The target is a SnoaL-like protein from Microbacterium.

Target sequence: MTASETLARYIAATNTHDFDEVQQLLDASAVYYFGDATCAGLAAVRAYFERTWALIPDEDYGAEDITWVVDAADAAVAVYTYRWSGHIDGQTRSGSGRATNVFHRTDSGWRLVHEHLSAGSAEEAGAGSDGDDICHSDR

Starting binder sequence: QSSSSSSSSSSSSSYFARRARAARLLRAGIKELREVIRSKGLSAERPLLLAEFARDLRRRLRQSTEDPDEIAEEALEEAIEAIEELAQ

The two are predicted to dock like this:
Amino acid sequence: MTASETLARYIAATNTHDFDEVQQLLDASAVYYFGDATCAGLAAVRAYFERTWALIPDEDYGAEDITWVVDAADAAVAVYTYRWSGHIDGQTRSGSGRATNVFHRTDSGWRLVHEHLSAGSAEEAGAGSDGDDICHSDR
Amino acid sequence: QSSSSSSSSSSSSSYFARRARAARLLRAGIKELREVIRSKGLSAERPLLLAEFARDLRRRLRQSTEDPDEIAEEALEEAIEAIEELAQ
């Protein structure tokens, strides 16, 4: 199983909305920089994902334009555009931004050790002129 | 008694109740599919297969007013059939 296959499995696991599936792909000391929080270790990361899934019960999450900026035997780093969509209190919501995922290889496979999410085009599109620019800046 | 009434906040209450039921049905379906996936030797594909089911069930529940339990049973049955076909 490659790091690229592990990333695809990680994205799929988040879309199950079951952290027991996500946890199997994480290093035990994984650290996440979400846009509004730092979560270190599995308990904090689980709580964050479960709060998000409770808020957005039909959240669908994806990765686009994946670039592997490190692709070594035991370490791999992907950068990509993340996108999500769903409904909050019955209203359609969506967003996008930038993601960095850091993986390391263990004897039992690749594990995600760090995820960094930063605001991107969705927040810029929301702050930018939405009129004629909706299709490009409002994602 | 009055808990079932269609008072001024009933649509919000129905929405939250339906969300909670959908989440329960999703978890139950995932639990059952894990067993099927393992029994068919498809553990490497498990996250992709479970995500496909989860996405399909959420879509059906959003698009239909039918009984959520019946919707979930149909989605789960189709997922099991697809997994069995993949394993052949």

All structures and outcomes described here are computed predictions that no experiment has verified.

Once R34Q, L48K and L50M are introduced, the starting binder is predicted to become far weaker. Its R34 forms salt bridges with target D18 and E21, while L48 and L50 rest on target A12 and E21. Glutamine lacks the charge for those bridges, but the variant cannot be placed reliably, so the cause is uncertain. The starting design remains the template, the best design so far, on which each step builds.

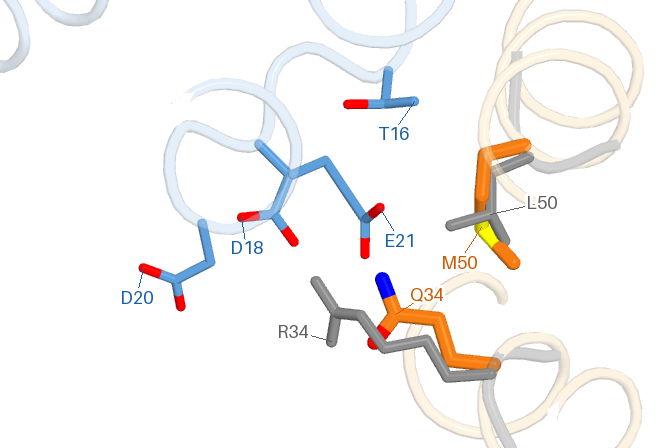
R34Q and L50M overlaid on the earlier pose near target T16, D18, D20 and E21, with old side chains gray, new ones orange and target residues blue. In every panel, a dashed line is a polar contact in that particular model; the text goes by what most predictions agree on, which may be fewer bonds.

With Y15W, F16R and L48M, the binder is expected to hold the target more tightly. M48 keeps leucine's contact with target A12 and also reaches R9, plausibly through its longer, flexible side chain. W15 only grazes target D89, where tyrosine packed, and position 16 has no lasting contact before or after. No mutation can be credited alone, and all three enter the template.

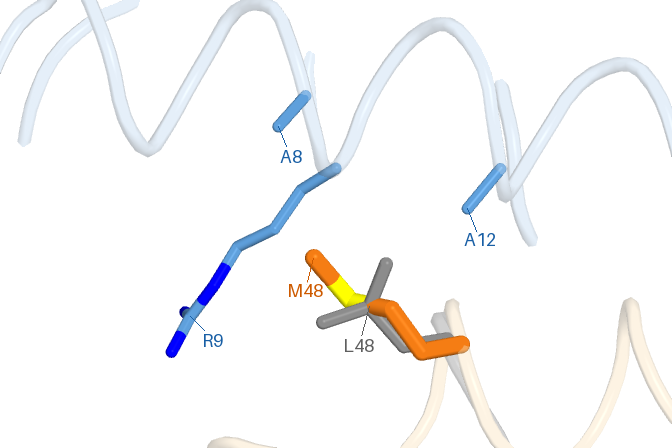
L48M beside target A8, R9 and A12.

Looking at L50D, A51V and R62H, the predicted verdict is strongly unfavorable, and no dependable pose emerges. L50D puts an acid beside target E21, A51V adds bulk against target A12 and N15, and R62H removes an arginine that engages target D58 and H87. Any of these could contribute.

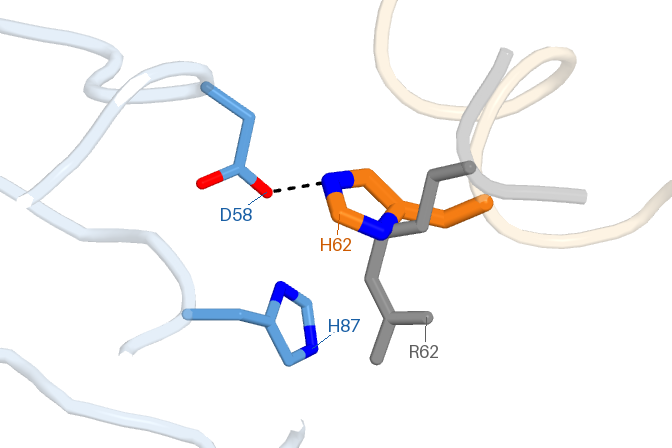
R62H with target D58 and H87.

The modelled effect of R19K, R34Y and A44I is highly detrimental. In the template, R19 hydrogen-bonds to the backbone of target A54, and the backbone of A44 bonds to target R9. Tyrosine cannot replace the salt bridges of binder R34, a possible explanation, though the variant's placement is unresolved.

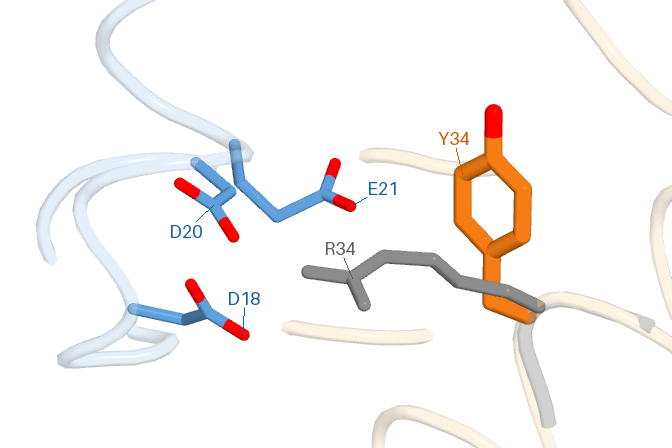
R34Y overlaid on the earlier pose near target D18, D20 and E21.

Once L26I, A44R and A51I are introduced, predicted binding becomes much weaker, with no reliable pose. Binder L26 only brushes target T16 and H17, so the other mutations are likelier suspects. R44 brings a like charge toward target R9, and branched I51 may crowd target A12 and N15.

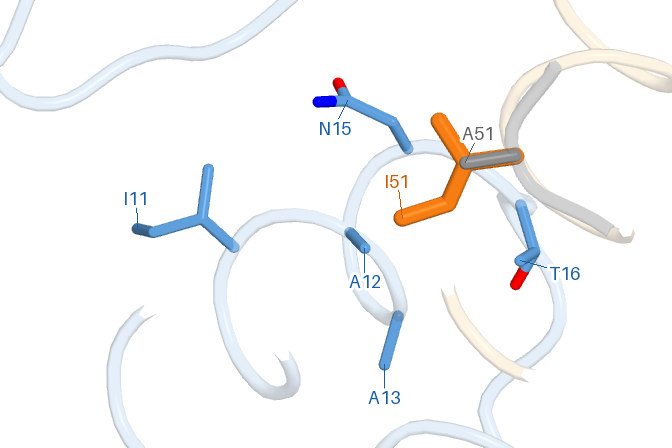
A51I overlaid on the earlier pose near target I11, A12, A13, N15 and T16.

With L50M alone, the binder is predicted to bind far more loosely. Methionine lies against target E21 just as leucine does. Elsewhere, binder I30 loses target T16 and binder W15 gains target D89. These shifts hardly explain so large a drop, but the step shows that even a conservative hydrophobic swap can be costly.

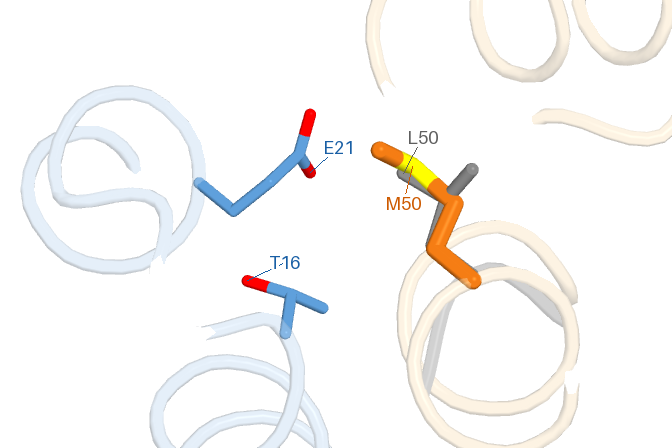
L50M beside target T16 and E21.

Looking at I30V, R34S and R46D, the computed verdict is very unfavorable, and the binder has no settled placement. Valine shortens a side chain that touches target T16. Probably more important, both arginines paired with the target's acidic D18 and E21 patch disappear, one replaced by a charge it should repel.

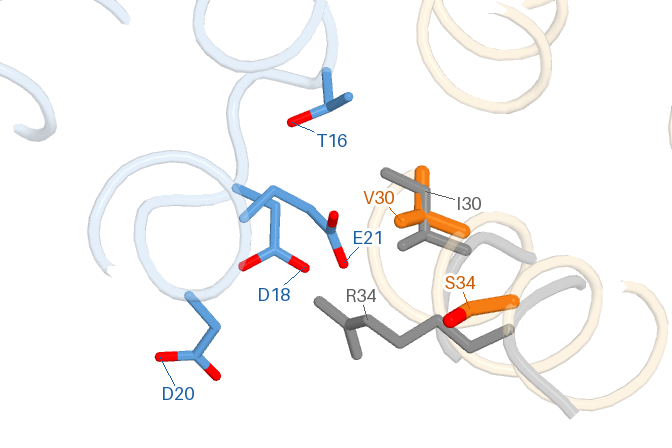
I30V and R34S overlaid on the earlier pose near target T16, D18, D20 and E21.

The predicted effect of L26R is favorable. Where leucine skims target T16 and H17, arginine lies against H17 and hydrogen-bonds to its backbone. A long side chain tipped with hydrogen-bond donors seems to suit this loop, even though binder I30 loses contact with target T16. L26R joins the template.

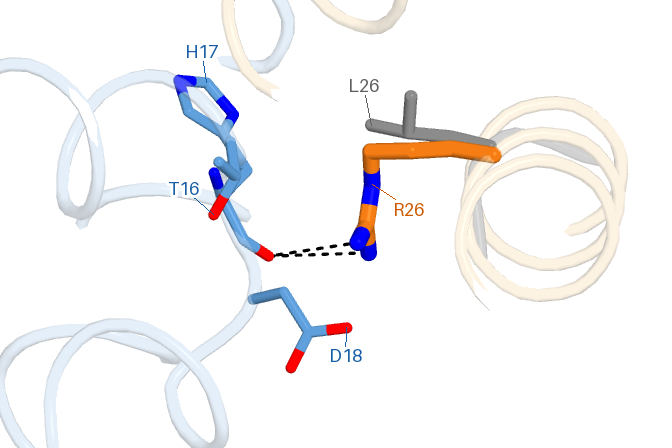
L26R with target T16, H17 and D18.

Once P47W, A54T and R58Y are introduced, the design is expected to be a far weaker binder, and its pose is uncertain. Compact P47 and A54 sit against the target helix carrying R9, A13 and T16, where larger residues may not fit. Tyrosine also replaces an arginine that bonds to the backbone of target N15.

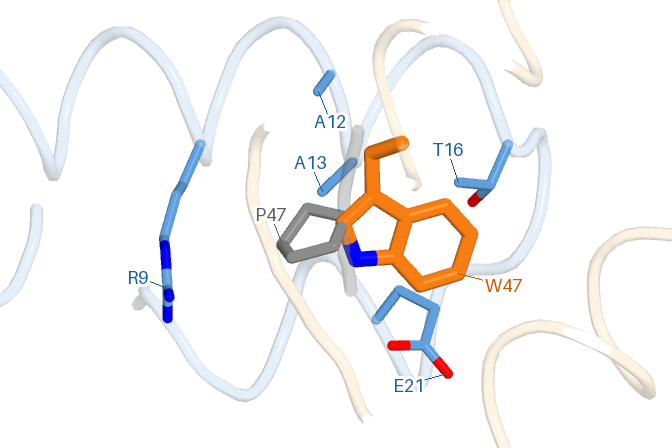
P47W near target R9, A12, A13, T16 and E21.

With R19G, R34K and A44S, predicted binding is much like the template's, so none is kept. K34 preserves the salt bridges to target D18 and E21, suggesting that positive charge is what matters there. S44 retains the backbone bond to target R9. G19 loses the bond to target A54 and most contact with P57, perhaps offset by new contacts from binder W15 and R26.

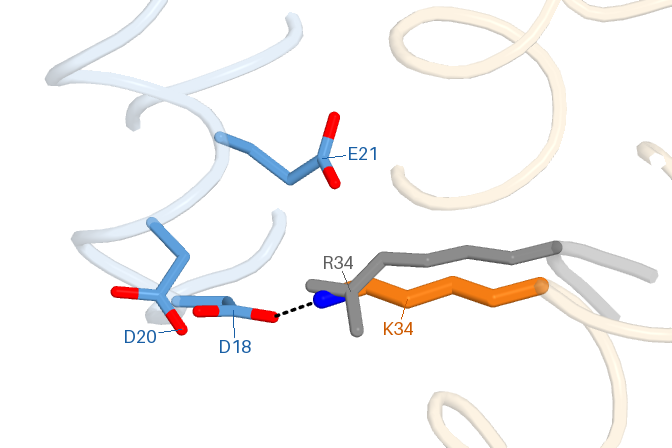
R34K with target D18, D20 and E21.

Looking at S12I, R19Q and R34K, the predicted verdict is neutral, and the template stands. Lysine again pairs with both target acids, I12 grazes target D89, and Q19 keeps target P57 but loses the bond to target A54. Binder W15 settles against target P57, H87 and I88, which may compensate as binder M48 leaves A12 and binder R62 leaves H87.

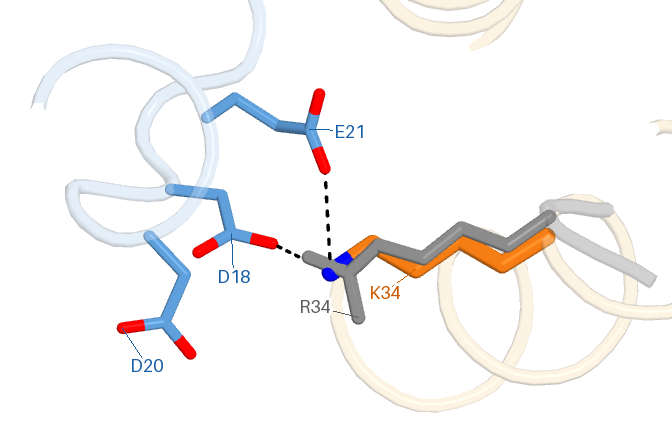
R34K beside target D18, D20 and E21.

The computed effect of A51K is severely detrimental. Lysine touches the same target residues as alanine, A12 and N15, while binder M48 loses target R9. This single mutation suggests a snug site that accepts a methyl group much better than a long, charged chain, consistent with the earlier variants carrying valine or isoleucine.

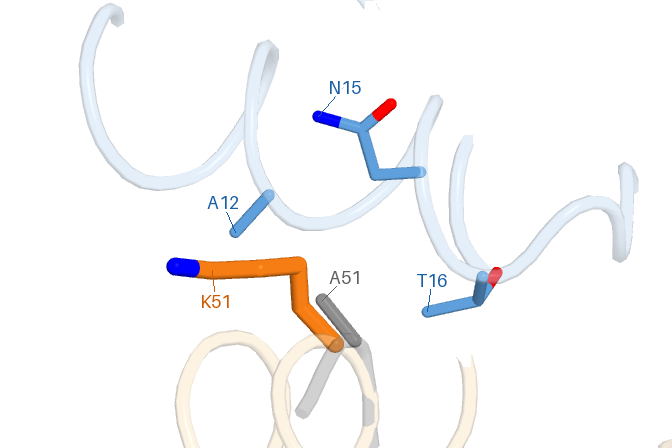
A51K against target A12, N15 and T16.

Once R46M, M48F and R58K are introduced, modelled binding becomes far weaker. F48 adds a contact with target A8, and K58 keeps the bond to the backbone of target N15, but M46 gives up target E21. Binder R34, P47 and A51 also lose target D18, A13 and N15, respectively. The missing salt bridges may outweigh the local gains.

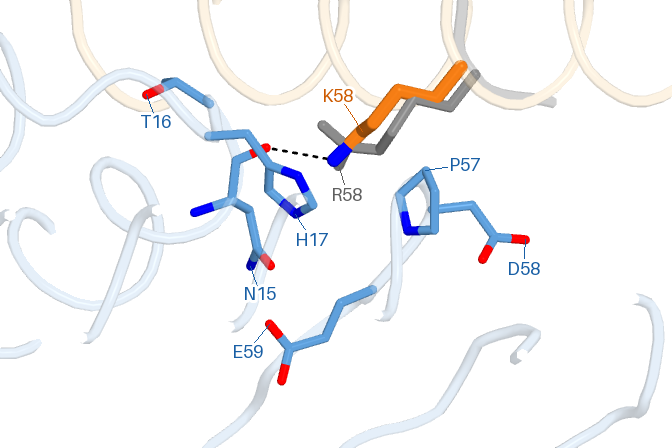
R58K among target N15, T16, H17, P57, D58 and E59.

With W15K, R26F and P47N, the binder is predicted to grip much more loosely. Phenylalanine cannot make arginine's bond to the backbone of target H17. N47 hydrogen-bonds to target R9 and E21 and touches A12, but loses proline's packing on R9 and A13. Binder R19 and A44 lose their contacts too, while position 15 has no steady partner either way. New hydrogen bonds need not make up for a disturbed fit.

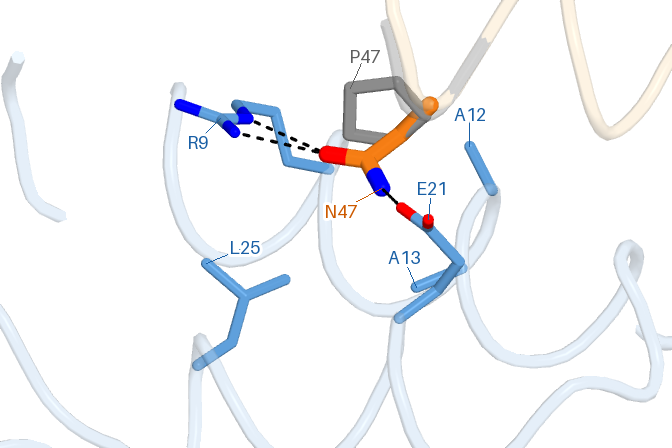
P47N near target R9, A12, A13, E21 and L25.

Looking at R58G, the modelled verdict is unfavorable. Arginine bonds to the backbone of target N15 and lies against target H17 and D58, and glycine keeps none of this. The lost contacts probably explain the decline, although glycine may also loosen the binder's second helix.

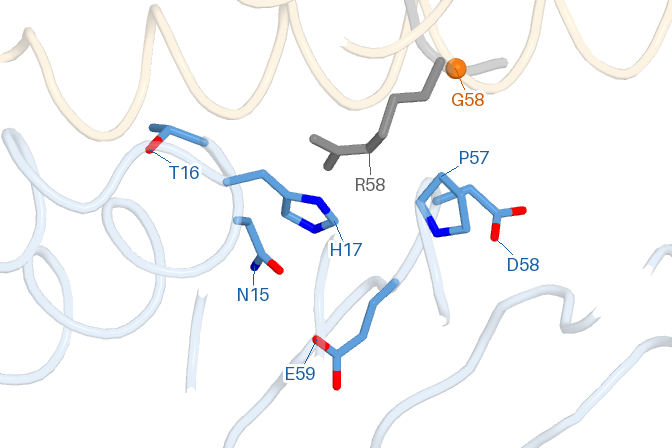
R58G with target N15, T16, H17, P57, D58 and E59.

The expected effect of R46K, M48E and A51D is strongly detrimental, leaving no trustworthy pose. Lysine retains the charge that pairs with target E21. The two acids are more suspect, since they replace nonpolar groups around target A12, and shielding a charge from water is costly.

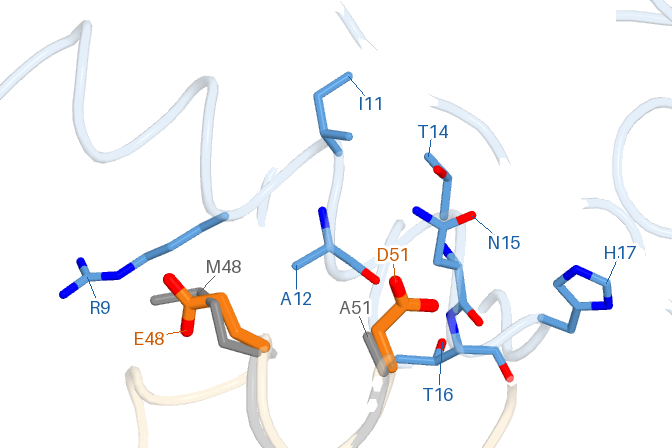
A51D and M48E overlaid on the earlier pose near target R9, I11, A12, T14, N15, T16 and H17.

Once S12I is introduced, the binder is predicted to be neither tighter nor weaker. Neither serine nor isoleucine holds a target contact from this spot in the first helix, so the added hydrophobic surface apparently has nothing to cover. The mutation is not kept.

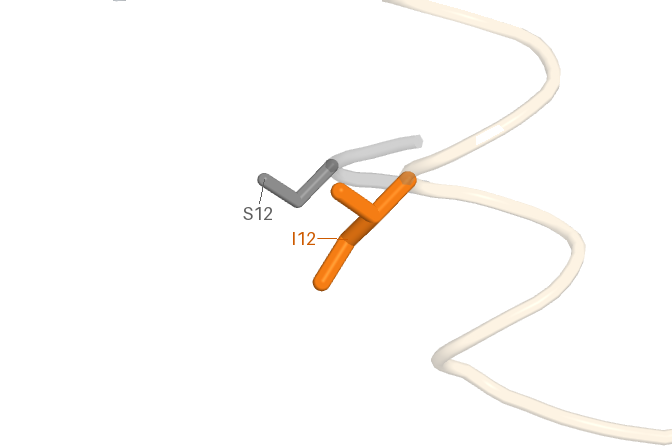
S12I, with no target residue close enough to draw.

With R26T, A44E and R58H, computed binding is far looser. E44 gains a salt bridge with target R9, but T26 loses the bond to target H17, and H58 moves its hydrogen bond from the backbone of target N15 to that of P57. The shorter residues seem unable to stand in for the two arginines.

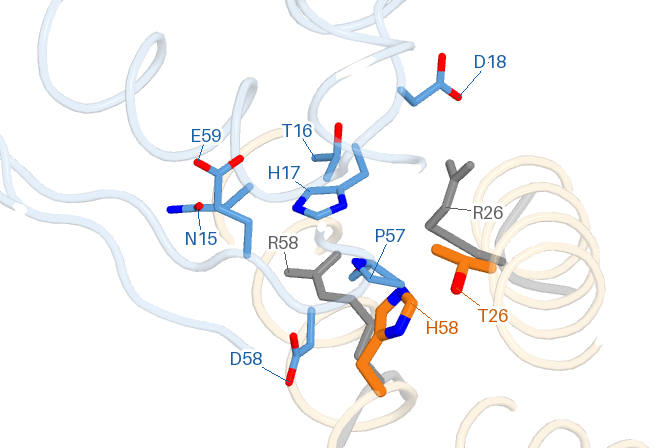
R58H and R26T near target N15, T16, H17, D18, P57, D58 and E59.

Looking at R26Q, R46S and R55E, the predicted verdict is heavily unfavorable. Q26 bonds to the backbone of target T16 instead of H17, and S46 loses the salt bridge with target E21. E55 hydrogen-bonds to target N15 but puts a negative charge near target D60, arginine's former partner. Poorer charge matching is the likely cause.

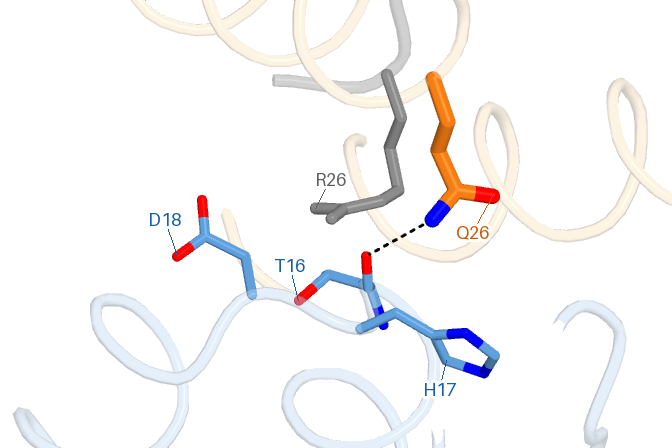
R26Q with target T16, H17 and D18.

The best design carries Y15W, F16R, L26R and L48M, and is predicted to bind far better than the starting binder.

Final sequence: QSSSSSSSSSSSSSWRARRARAARLRRAGIKELREVIRSKGLSAERPMLLAEFARDLRRRLRQSTEDPDEIAEEALEEAIEAIEELAQ

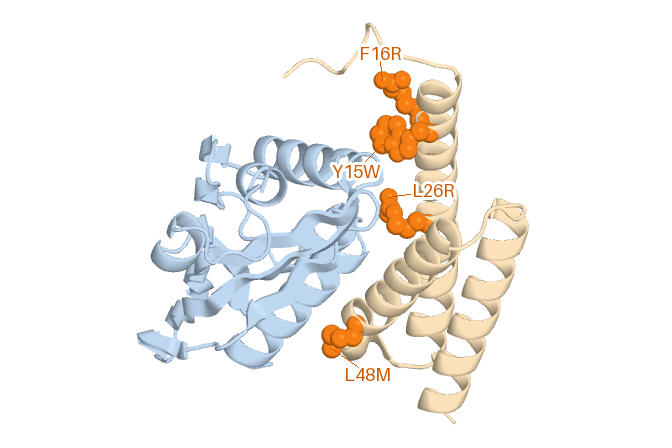
The final complex, with the target pale blue, the binder pale orange and side chains that differ from the start as orange spheres.

The predictions favor a binder that meets this target's acids with positive charges: R34 at target D18 and E21, R46 at E21, R55 at D60 and R62 at D58. Lysine also appears acceptable at binder position 34. They favor long hydrogen-bond donors at binder positions 26 and 58, where arginines reach the backbones of target H17 and N15, and a single mutation supports each choice.

Against the target helix spanning R9 to T16, the favored binder has compact P47, A51 and A54, a nonpolar residue such as methionine at 48, and a backbone hydrogen bond from 44. Nearby, leucine is strongly preferred to methionine at binder position 50, while positions 12 and 19 look more forgiving. The predictions argue against bulk or charge at 51, acids facing the target's acids, and giving up the salt bridges or backbone bonds around target N15 to E21 for new contacts elsewhere.